# Designing a minibinder for an NlpC/P60 domain protein

The target is an NlpC/P60 domain-containing protein from Pseudonocardiaceae, possibly just one domain of it. Its site combines a helix, several strands and nearby loops, with nonpolar side chains bordered by glutamates.

Target sequence: MTTARTAGRLIGRAEIVERACTWLRDSVPYGQAKFHANEHGIYRADCSGFVSMAWGLPGKPEDRHGGLDTPGLAGVSTPIRREELRAGDIVIRTDGTNLTRHVVIFAAWAEEQGRYWSYEQAGGYRTRLRVIEYPYDSAAELYVPRRYASVLDQHP

Starting binder, 93 residues: DKLKKDIIKVLKYFEEFFIYYMMYDSAKKMGLDDKEAFKLLKKALKRLLKVFKKFMKKNPSSAVKLMAKYLLEKIAKYFGFDSADELIKEIEK

The two are predicted to dock like this:
């Protein structure tokens, strides 16, 4: 019995968060041309590579790019309203180039209205947890919330 | 069938608790304002405890009670309480 590594496997929200936390543990430096390897596989060390890893999408060698890019993540997710955001969903900007696109993992709404806790792999940083003004610090009107199509989402 | 639905509900609240636990633990390790993360975790634990209480009332078998007590004792020990009862008292303040 091989462990299935195919795109679109079902994954629970606790597993998404647990996977994201392994890159916090590993303190993964950002790199669009770099890969990080740990117990969850080998993925590109940028924002979309991190989300690909957290969602359990194929990494290397099955996906030679080490995960989907930002438009690719939009292709395996569905739009949601901001009120529907839950841990493991994303806030994503897909327009432009690899210098403008970005994606973060939503963790929880913060106590201060309009802010949320996020897991993020961003240029100039190592994997981090931080509080962000919804939807994002810059170019906010271009960021939208989305949900992985195969999340096991059975919250009450 | 009724028991299965009740167990799934408890597991969903335990999943929520675990998610907030991971966030709190990460915030603490990274030197962020872990007081807010702890408040969110405490709220998730309160919701879990309410569901636990309802579950034990509806399913009063001794095996269910022992399993629930074991899990609560593990949580209590993690947060530095002497017992599950002390944890519950603190959370219900």
């Amino acid at each position: 019995m091989t462990t299935a590594r195919t795109a679109g496997r079902l994954i629970g929200r606790a597993e998404i968060v647990e996977r994201a936390c392994t890159w916090l543990r590993d303190s993964v430096p950002y790199g669009q041309a770099k890969f990080h390897a740990n117990e969850h596989g080998i993925y590109r060390a940028d924002c979309s590579g991190f989300v690909s890893m957290a969602w359990g999408l194929p990494g290397k060698p099955e996906d030679r790019h080490g995960g989907l890019d930002t438009p690719g993540l939009a292709g395996v997710s569905t739009p949601i309203r901001r009120e529907e955001l839950r841990a493991g969903d994303i806030v994503i900007r897909t327009d432009g180039t690899n210098l403008t696109r970005h994606v973060v993992i939503f963790a929880a709404w913060a106590e201060e209205q309009g802010r949320y806790w996020s897991y993020e792999q961003a240029g100039g940083y190592r994997t981090r947890l931080r509080v962000i003004e919804y939807p994002y610090d810059s170019a906010a009107e271009l960021y939208v919330p989305r949900r992985y199509a195969s999340v096991l989402d059975q919250h009450p | 069938d009724k028991l299965k639905k009740d167990i799934i509900k408890v597991l969903k609240y335990f999943e929520e608790f675990f998610i907030y636990y991971m966030m709190y633990d990460s915030a603490k390790k990274m030197g962020l304002d872990d007081k807010e993360a702890f408040k969110l975790l405490k709220k998730a634990l309160k919701r879990l405890l309410k569901v636990f209480k309802k579950f034990m009332k509806k399913n009063p078998s001794s095996a269910v009670k022992l399993m629930a007590k074991y899990l609560l004792e593990k949580i209590a020990k993690y947060f530095g309480f002497d017992s599950a009862d002390e944890l519950i008292k603190e959370i219900e303040k």

The binder's first helix lies across target Val17, Cys21, Trp117 and Leu129, while its second meets the target loop around Glu111. All structures here are modeled, and every effect on binding is a prediction drawn from them, not a measurement.

Mutations always refer to the binder. Each variant is built on and compared with the running best, initially the starting design.

## M23F, L32F, K39T

Problem: What do two phenylalanines and a threonine do?

Solution: They are predicted to be strongly deleterious, and no reliable pose emerges. Binder Met23 normally nestles against target Ala108, Trp117 and Leu129, where a rigid ring may not fit. K39T also removes the charge that pairs with target Glu111.

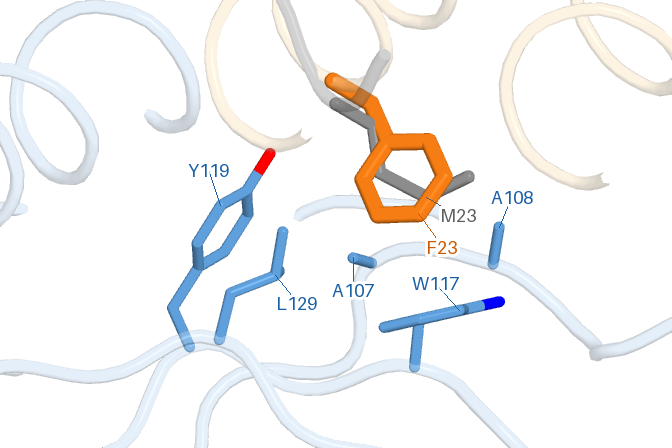
M23F, with the old side chain gray, the new one orange, and target residues including Trp117 and Leu129 blue. These views use one predicted model apiece and draw its polar contacts as dashes; the discussion ignores those that don't recur across predictions.

## I19E, M22Y, S26I, L40Y

Problem: How does the binder fare with an added acid and larger side chains?

Solution: It is predicted to bind far worse and cannot be placed confidently. Binder Ile19 ordinarily covers target Ala14, Val17 and Ala87. Burying a charge there is probably costly, though any of the four mutations could contribute.

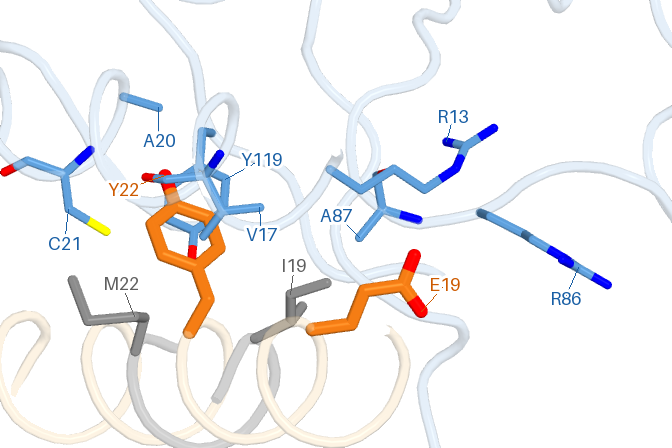
I19E and M22Y, overlaid on the earlier pose, near target Val17, Cys21 and Ala87.

## Y20K, M23W, A27F, L32D

Problem: What follows from two new rings and two new charges?

Solution: The set is expected to hurt badly, leaving the pose uncertain. In the running best, binder Met23 and Ala27 both touch target Trp117, so larger rings may crowd it. L32D swaps a nonpolar neighbor of target Leu129 for an acid.

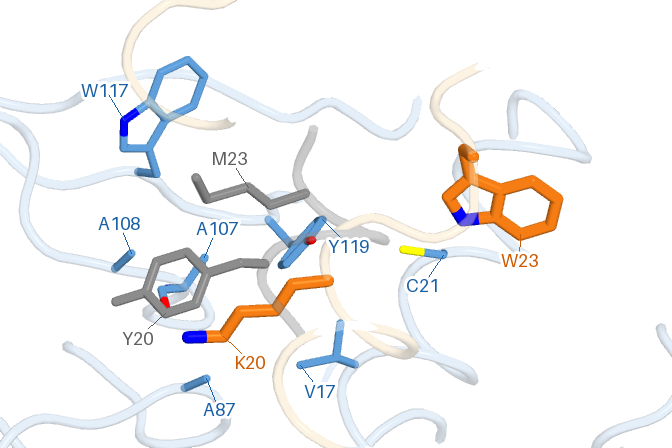
M23W and Y20K, overlaid on the earlier pose, near target Ala108 and Trp117.

## E16D, M22R, E36K

Problem: Does a more positive binder suit this site?

Solution: This one is predicted to bind much worse. Binder Arg22 and Lys36 form salt bridges with target Glu18 and Glu112, respectively, but give up contacts with target Cys21, Glu111 and Trp117. The new charge pairs apparently fail to compensate.

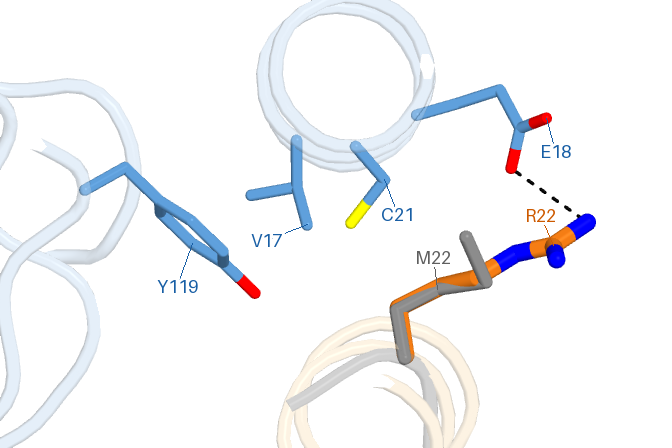
M22R beside target Val17, Glu18 and Cys21.

## E16S, F18N, I19L, E36F

Problem: What if the first helix loses a ring and the second gains one?

Solution: The variant is predicted to be severely damaging, with no dependable pose. F18N removes a ring from target Ala14, and E36F removes a hydrogen-bonding group from target Trp117 and the Glu111 backbone. Neither can be singled out.

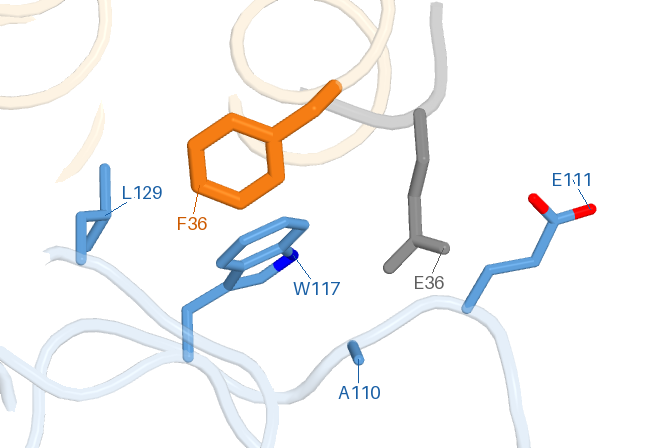
E36F near target Glu111 and Trp117.

## Y13F, I19V, Y20P, L32M

Problem: How do three conservative swaps and a proline fare?

Solution: Together they are predicted to be highly deleterious, and no convincing complex results. Proline lacks the backbone hydrogen that a helix relies on, so it may distort the binder where it meets target Ala108.

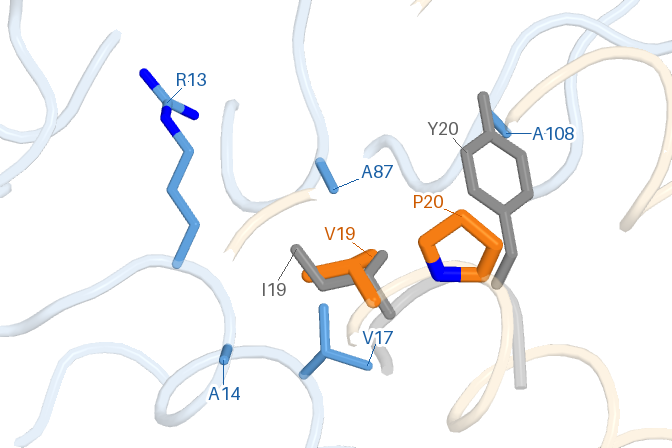
I19V and Y20P near target Val17, Ala87 and Ala108.

## K12E, M23I, L40Q

Problem: What comes of a charge reversal, a branched side chain and an amide?

Solution: The combination is predicted to be beneficial and becomes the running best. Where binder Leu40 only grazes the target, Gln40 hydrogen-bonds to target Trp117 and the backbone of Trp109 and Glu111. An amide both donates and accepts hydrogen bonds, which plausibly suits this polar edge.

Binder Ile23 keeps target Trp117 and Leu129 covered, and binder Glu12 hydrogen-bonds to target His155. Further hydrogen bonds join binder Tyr20 to the target's Trp109 backbone, and binder Ser26 and the Met22 backbone to target Tyr119, although binder Glu15 lets go of target Ala14. The three mutations share the credit.

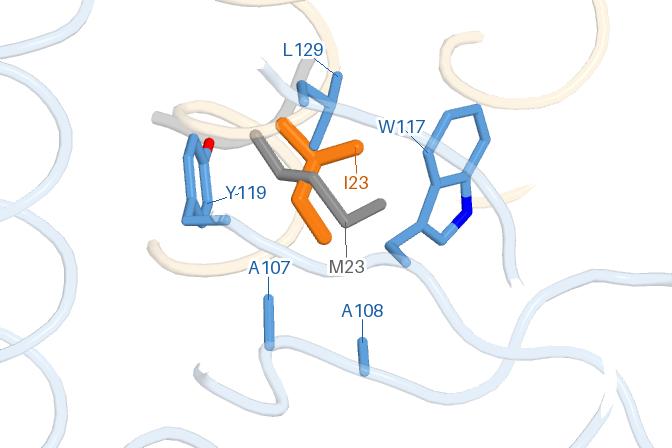
M23I among target Ala107, Trp117 and Leu129.

## E15H, M22E, E36M

Problem: What if methionine and glutamate trade places, alongside a new histidine?

Solution: This is expected to hurt. Binder Glu22 loses methionine's contacts with target Ala14 and Cys21 and sits near target Glu18. Repulsion and poorer packing may outweigh the contact that binder His15 gains with target Gln154.

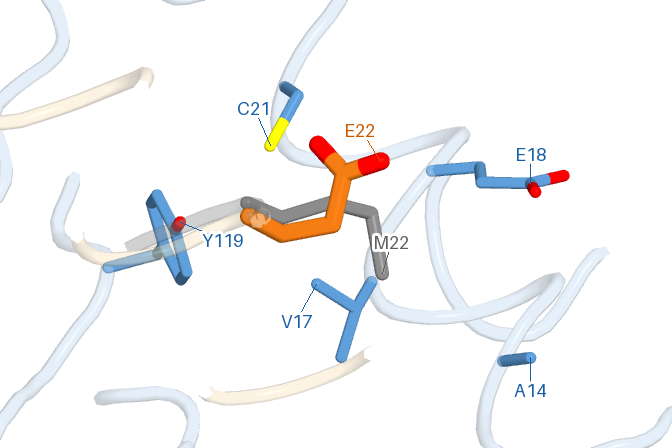
M22E beside target Val17, Glu18 and Cys21.

## E12S, Y20H, M22L, K50P

Problem: How do three swaps in the first helix combine with a proline in the second?

Solution: The net effect is predicted to be neutral, so the running best stays. Binder Leu22 preserves most of methionine's packing, and binder Pro50 lies off the interface. Hydrogen bonds to target His155 and Trp109 disappear from binder positions 12 and 20, suggesting that neither is essential.

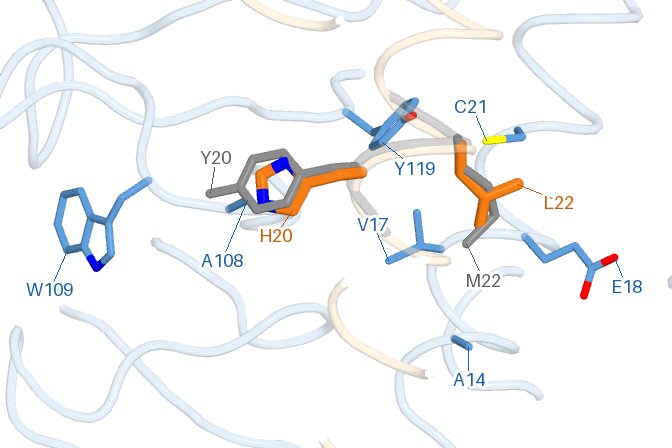
M22L and Y20H near target Val17, Cys21 and Trp109.

## E12D, E15M, F18H, E36V

Problem: What happens when three glutamates and a phenylalanine are replaced?

Solution: The mutations are predicted to be tolerated, without gain, and are not kept. Binder Val36 loses the hydrogen bond to target Glu111, while binder Asp12 pairs with target Arg86 and binder Met15 rests against target Arg13. Gains and losses may cancel.

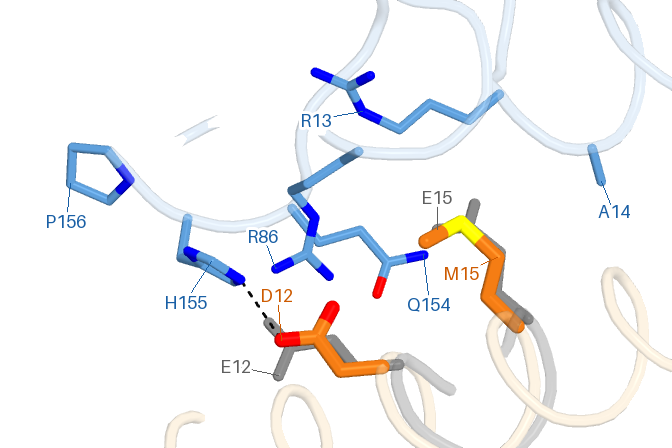
E12D and E15M near target Arg13, Arg86 and His155.

## M22L, K39R, S62G, F79M

Problem: What do changes across three helices bring?

Solution: This variant is predicted to bind better and becomes the running best. Binder Leu22 retains contact with target Val17, Glu18 and Cys21, and binder Phe18 now reaches target Glu18. Binder Arg39 keeps lysine's salt bridge to target Glu111 and also lies against it, while binder Lys43 loses its own bridge there. Closer packing may explain the gain, but the two mutations off the interface could matter too.

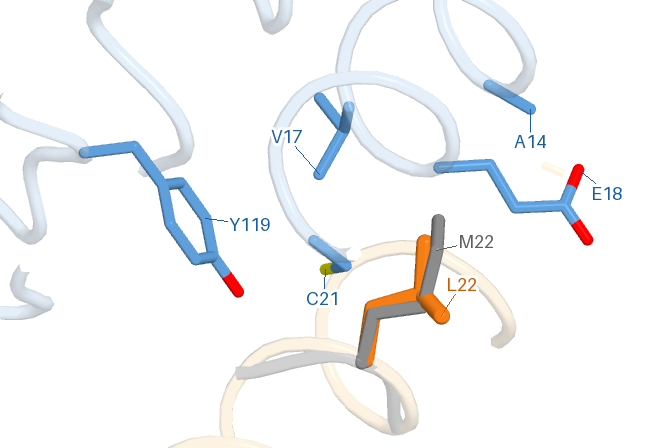
M22L against target Val17, Glu18 and Cys21.

## E15K, L22V, Q40R

Problem: How do two basic residues and a valine fare?

Solution: They are predicted to be very damaging, and the binder finds no trustworthy pose. Arginine probably cannot reproduce binder Gln40's hydrogen bonds to target Trp109 and Trp117, and valine may be too short to span target Val17 and Cys21.

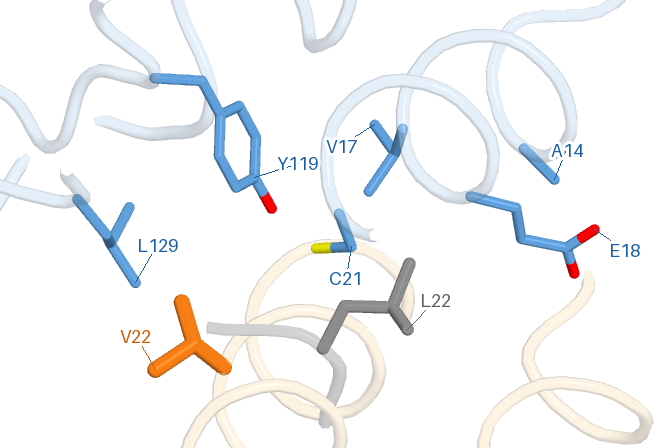
L22V near target Val17, Cys21 and Tyr119.

## K42F, L66K, D82K

Problem: Does redistributing lysines matter?

Solution: Here it is predicted to be neutral, and the running best stands. None of these positions makes lasting contact with the target, before or after mutation.

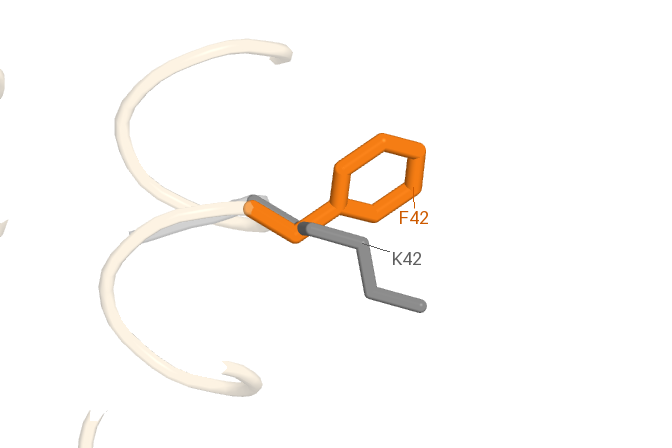
K42F, with no target residue near enough to draw.

## E15D, I19L, L22Y

Problem: What do two subtle swaps and a tyrosine do?

Solution: They are expected to hurt greatly. Binder Tyr22 keeps leucine's partners, but binder Phe18 and Leu19 lose target Ala14, and binder Tyr20 loses its hydrogen bond. Other contacts appear, including binder Asp15 with target Ala14, so the contacts do not fully explain so large a drop.

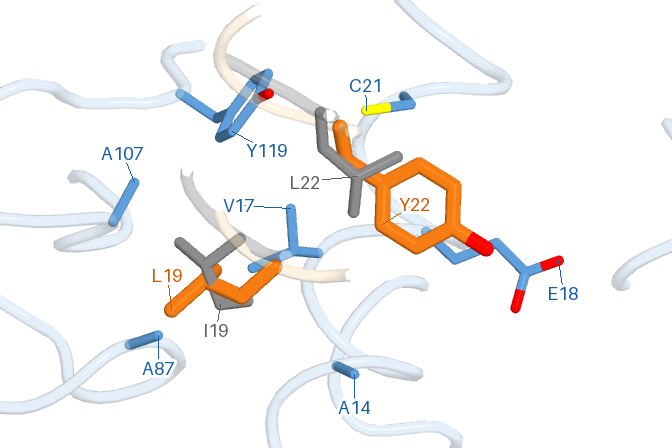
L22Y and I19L near target Ala14, Val17 and Cys21.

## E12H, Y20F, S26Y, A37W

Problem: What results when every incoming residue is aromatic?

Solution: The variant is predicted to bind far worse. The pose shifts, and binder Tyr26 meets target Glu18 and Cys21, abandoning serine's hydrogen bond to target Tyr119. Binder Leu22 loses target Cys21. Bulk at binder positions 26 and 37 probably prevents the original close fit.

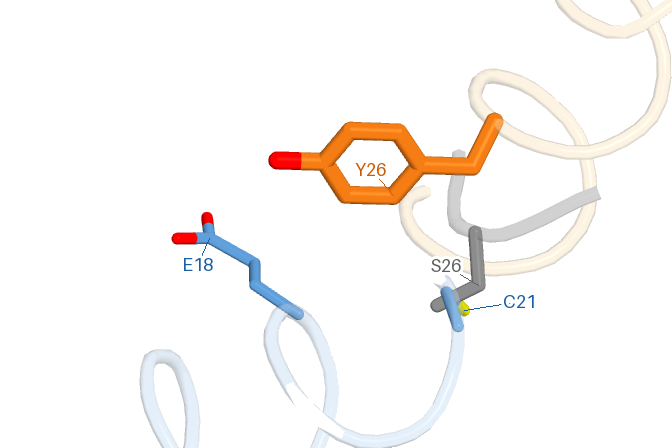
S26Y near target Glu18 and Cys21, with the old binder overlaid on the new pose.

## E12L, L22A, M30V, Q40L

Problem: And when every incoming residue is aliphatic?

Solution: That is predicted to be deleterious. Binder Ala22 scarcely reaches the target helix, binder Val30 loses target Arg128 and Leu129, and binder Leu40 cannot make glutamine's hydrogen bonds. Nonpolar character seems no substitute for reach and polar pairing.

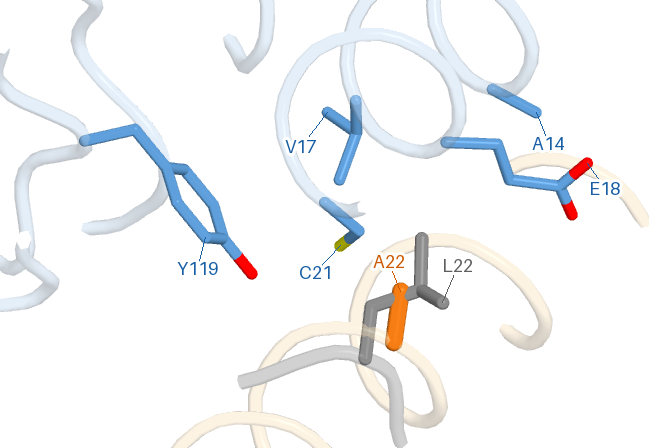
L22A near target Val17, Cys21 and Tyr119.

## I7L, L66K, S83N

Problem: What is the effect of these widely spaced swaps?

Solution: They are expected to make little difference and are not carried forward. Neither the old nor the new side chains engage the target steadily.

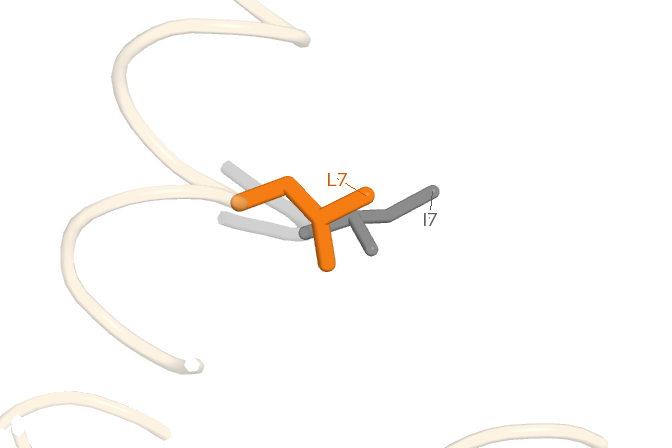
I7L, with no target residue close enough to show.

## Y20R, I23K, L32F

Problem: How do two positive charges and a phenylalanine fare?

Solution: They are predicted to be strongly deleterious, with no credible pose. Binder Ile23 normally sits among target Ala107, Trp117 and Leu129, where a lysine would probably shed water without finding a countercharge. The other mutations may add to the cost.

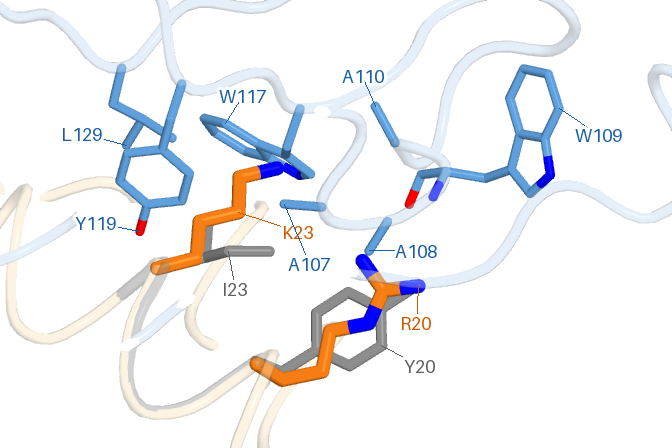
I23K and Y20R, overlaid on the earlier pose, near target Trp109, Trp117 and Leu129.

## What this target wants from a binder

The overall best carries K12E, M22L, M23I, K39R, L40Q, S62G and F79M, and is predicted to bind better than the start.

Final sequence: DKLKKDIIKVLEYFEEFFIYYLIYDSAKKMGLDDKEAFRQLKKALKRLLKVFKKFMKKNPSGAVKLMAKYLLEKIAKYMGFDSADELIKEIEK

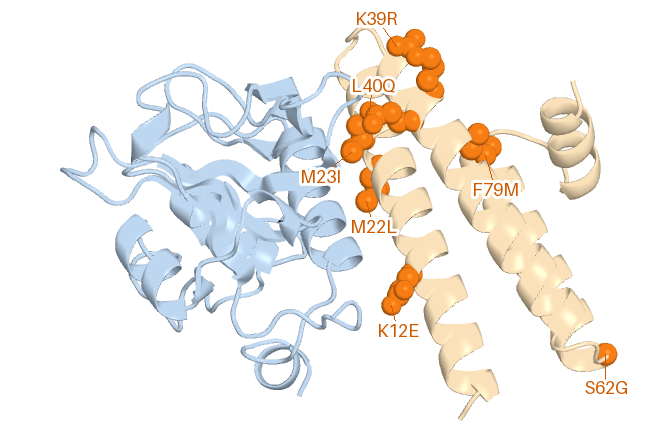
The final complex, with the target pale blue, the binder pale orange and side chains that differ from the start as orange spheres.

Because mutations always come in groups, preferences at single positions are inferences. Along the binder's first helix, the predictions favor medium-sized nonpolar side chains: Ile19 and Leu22 against target Val17, Ile23 against target Trp117, and Met30 against target Leu24 and Leu129. They also favor small binder residues where the fit is close, with Ser26 bonding to target Tyr119 and Ala37 against target Trp117.

On the second helix, they favor polar partners: binder Gln40 for target Trp117 and the Trp109 backbone, and binder Arg39 for target Glu111. Binder positions 12, 15, 18, 20 and 36 accept some substitutions, as do several off the interface.

The predictions argue against charges at binder positions 19, 22 and 23, large rings at 22, 23, 26 and 37, shortened side chains at 22 and 30, and loss of the amide at 40.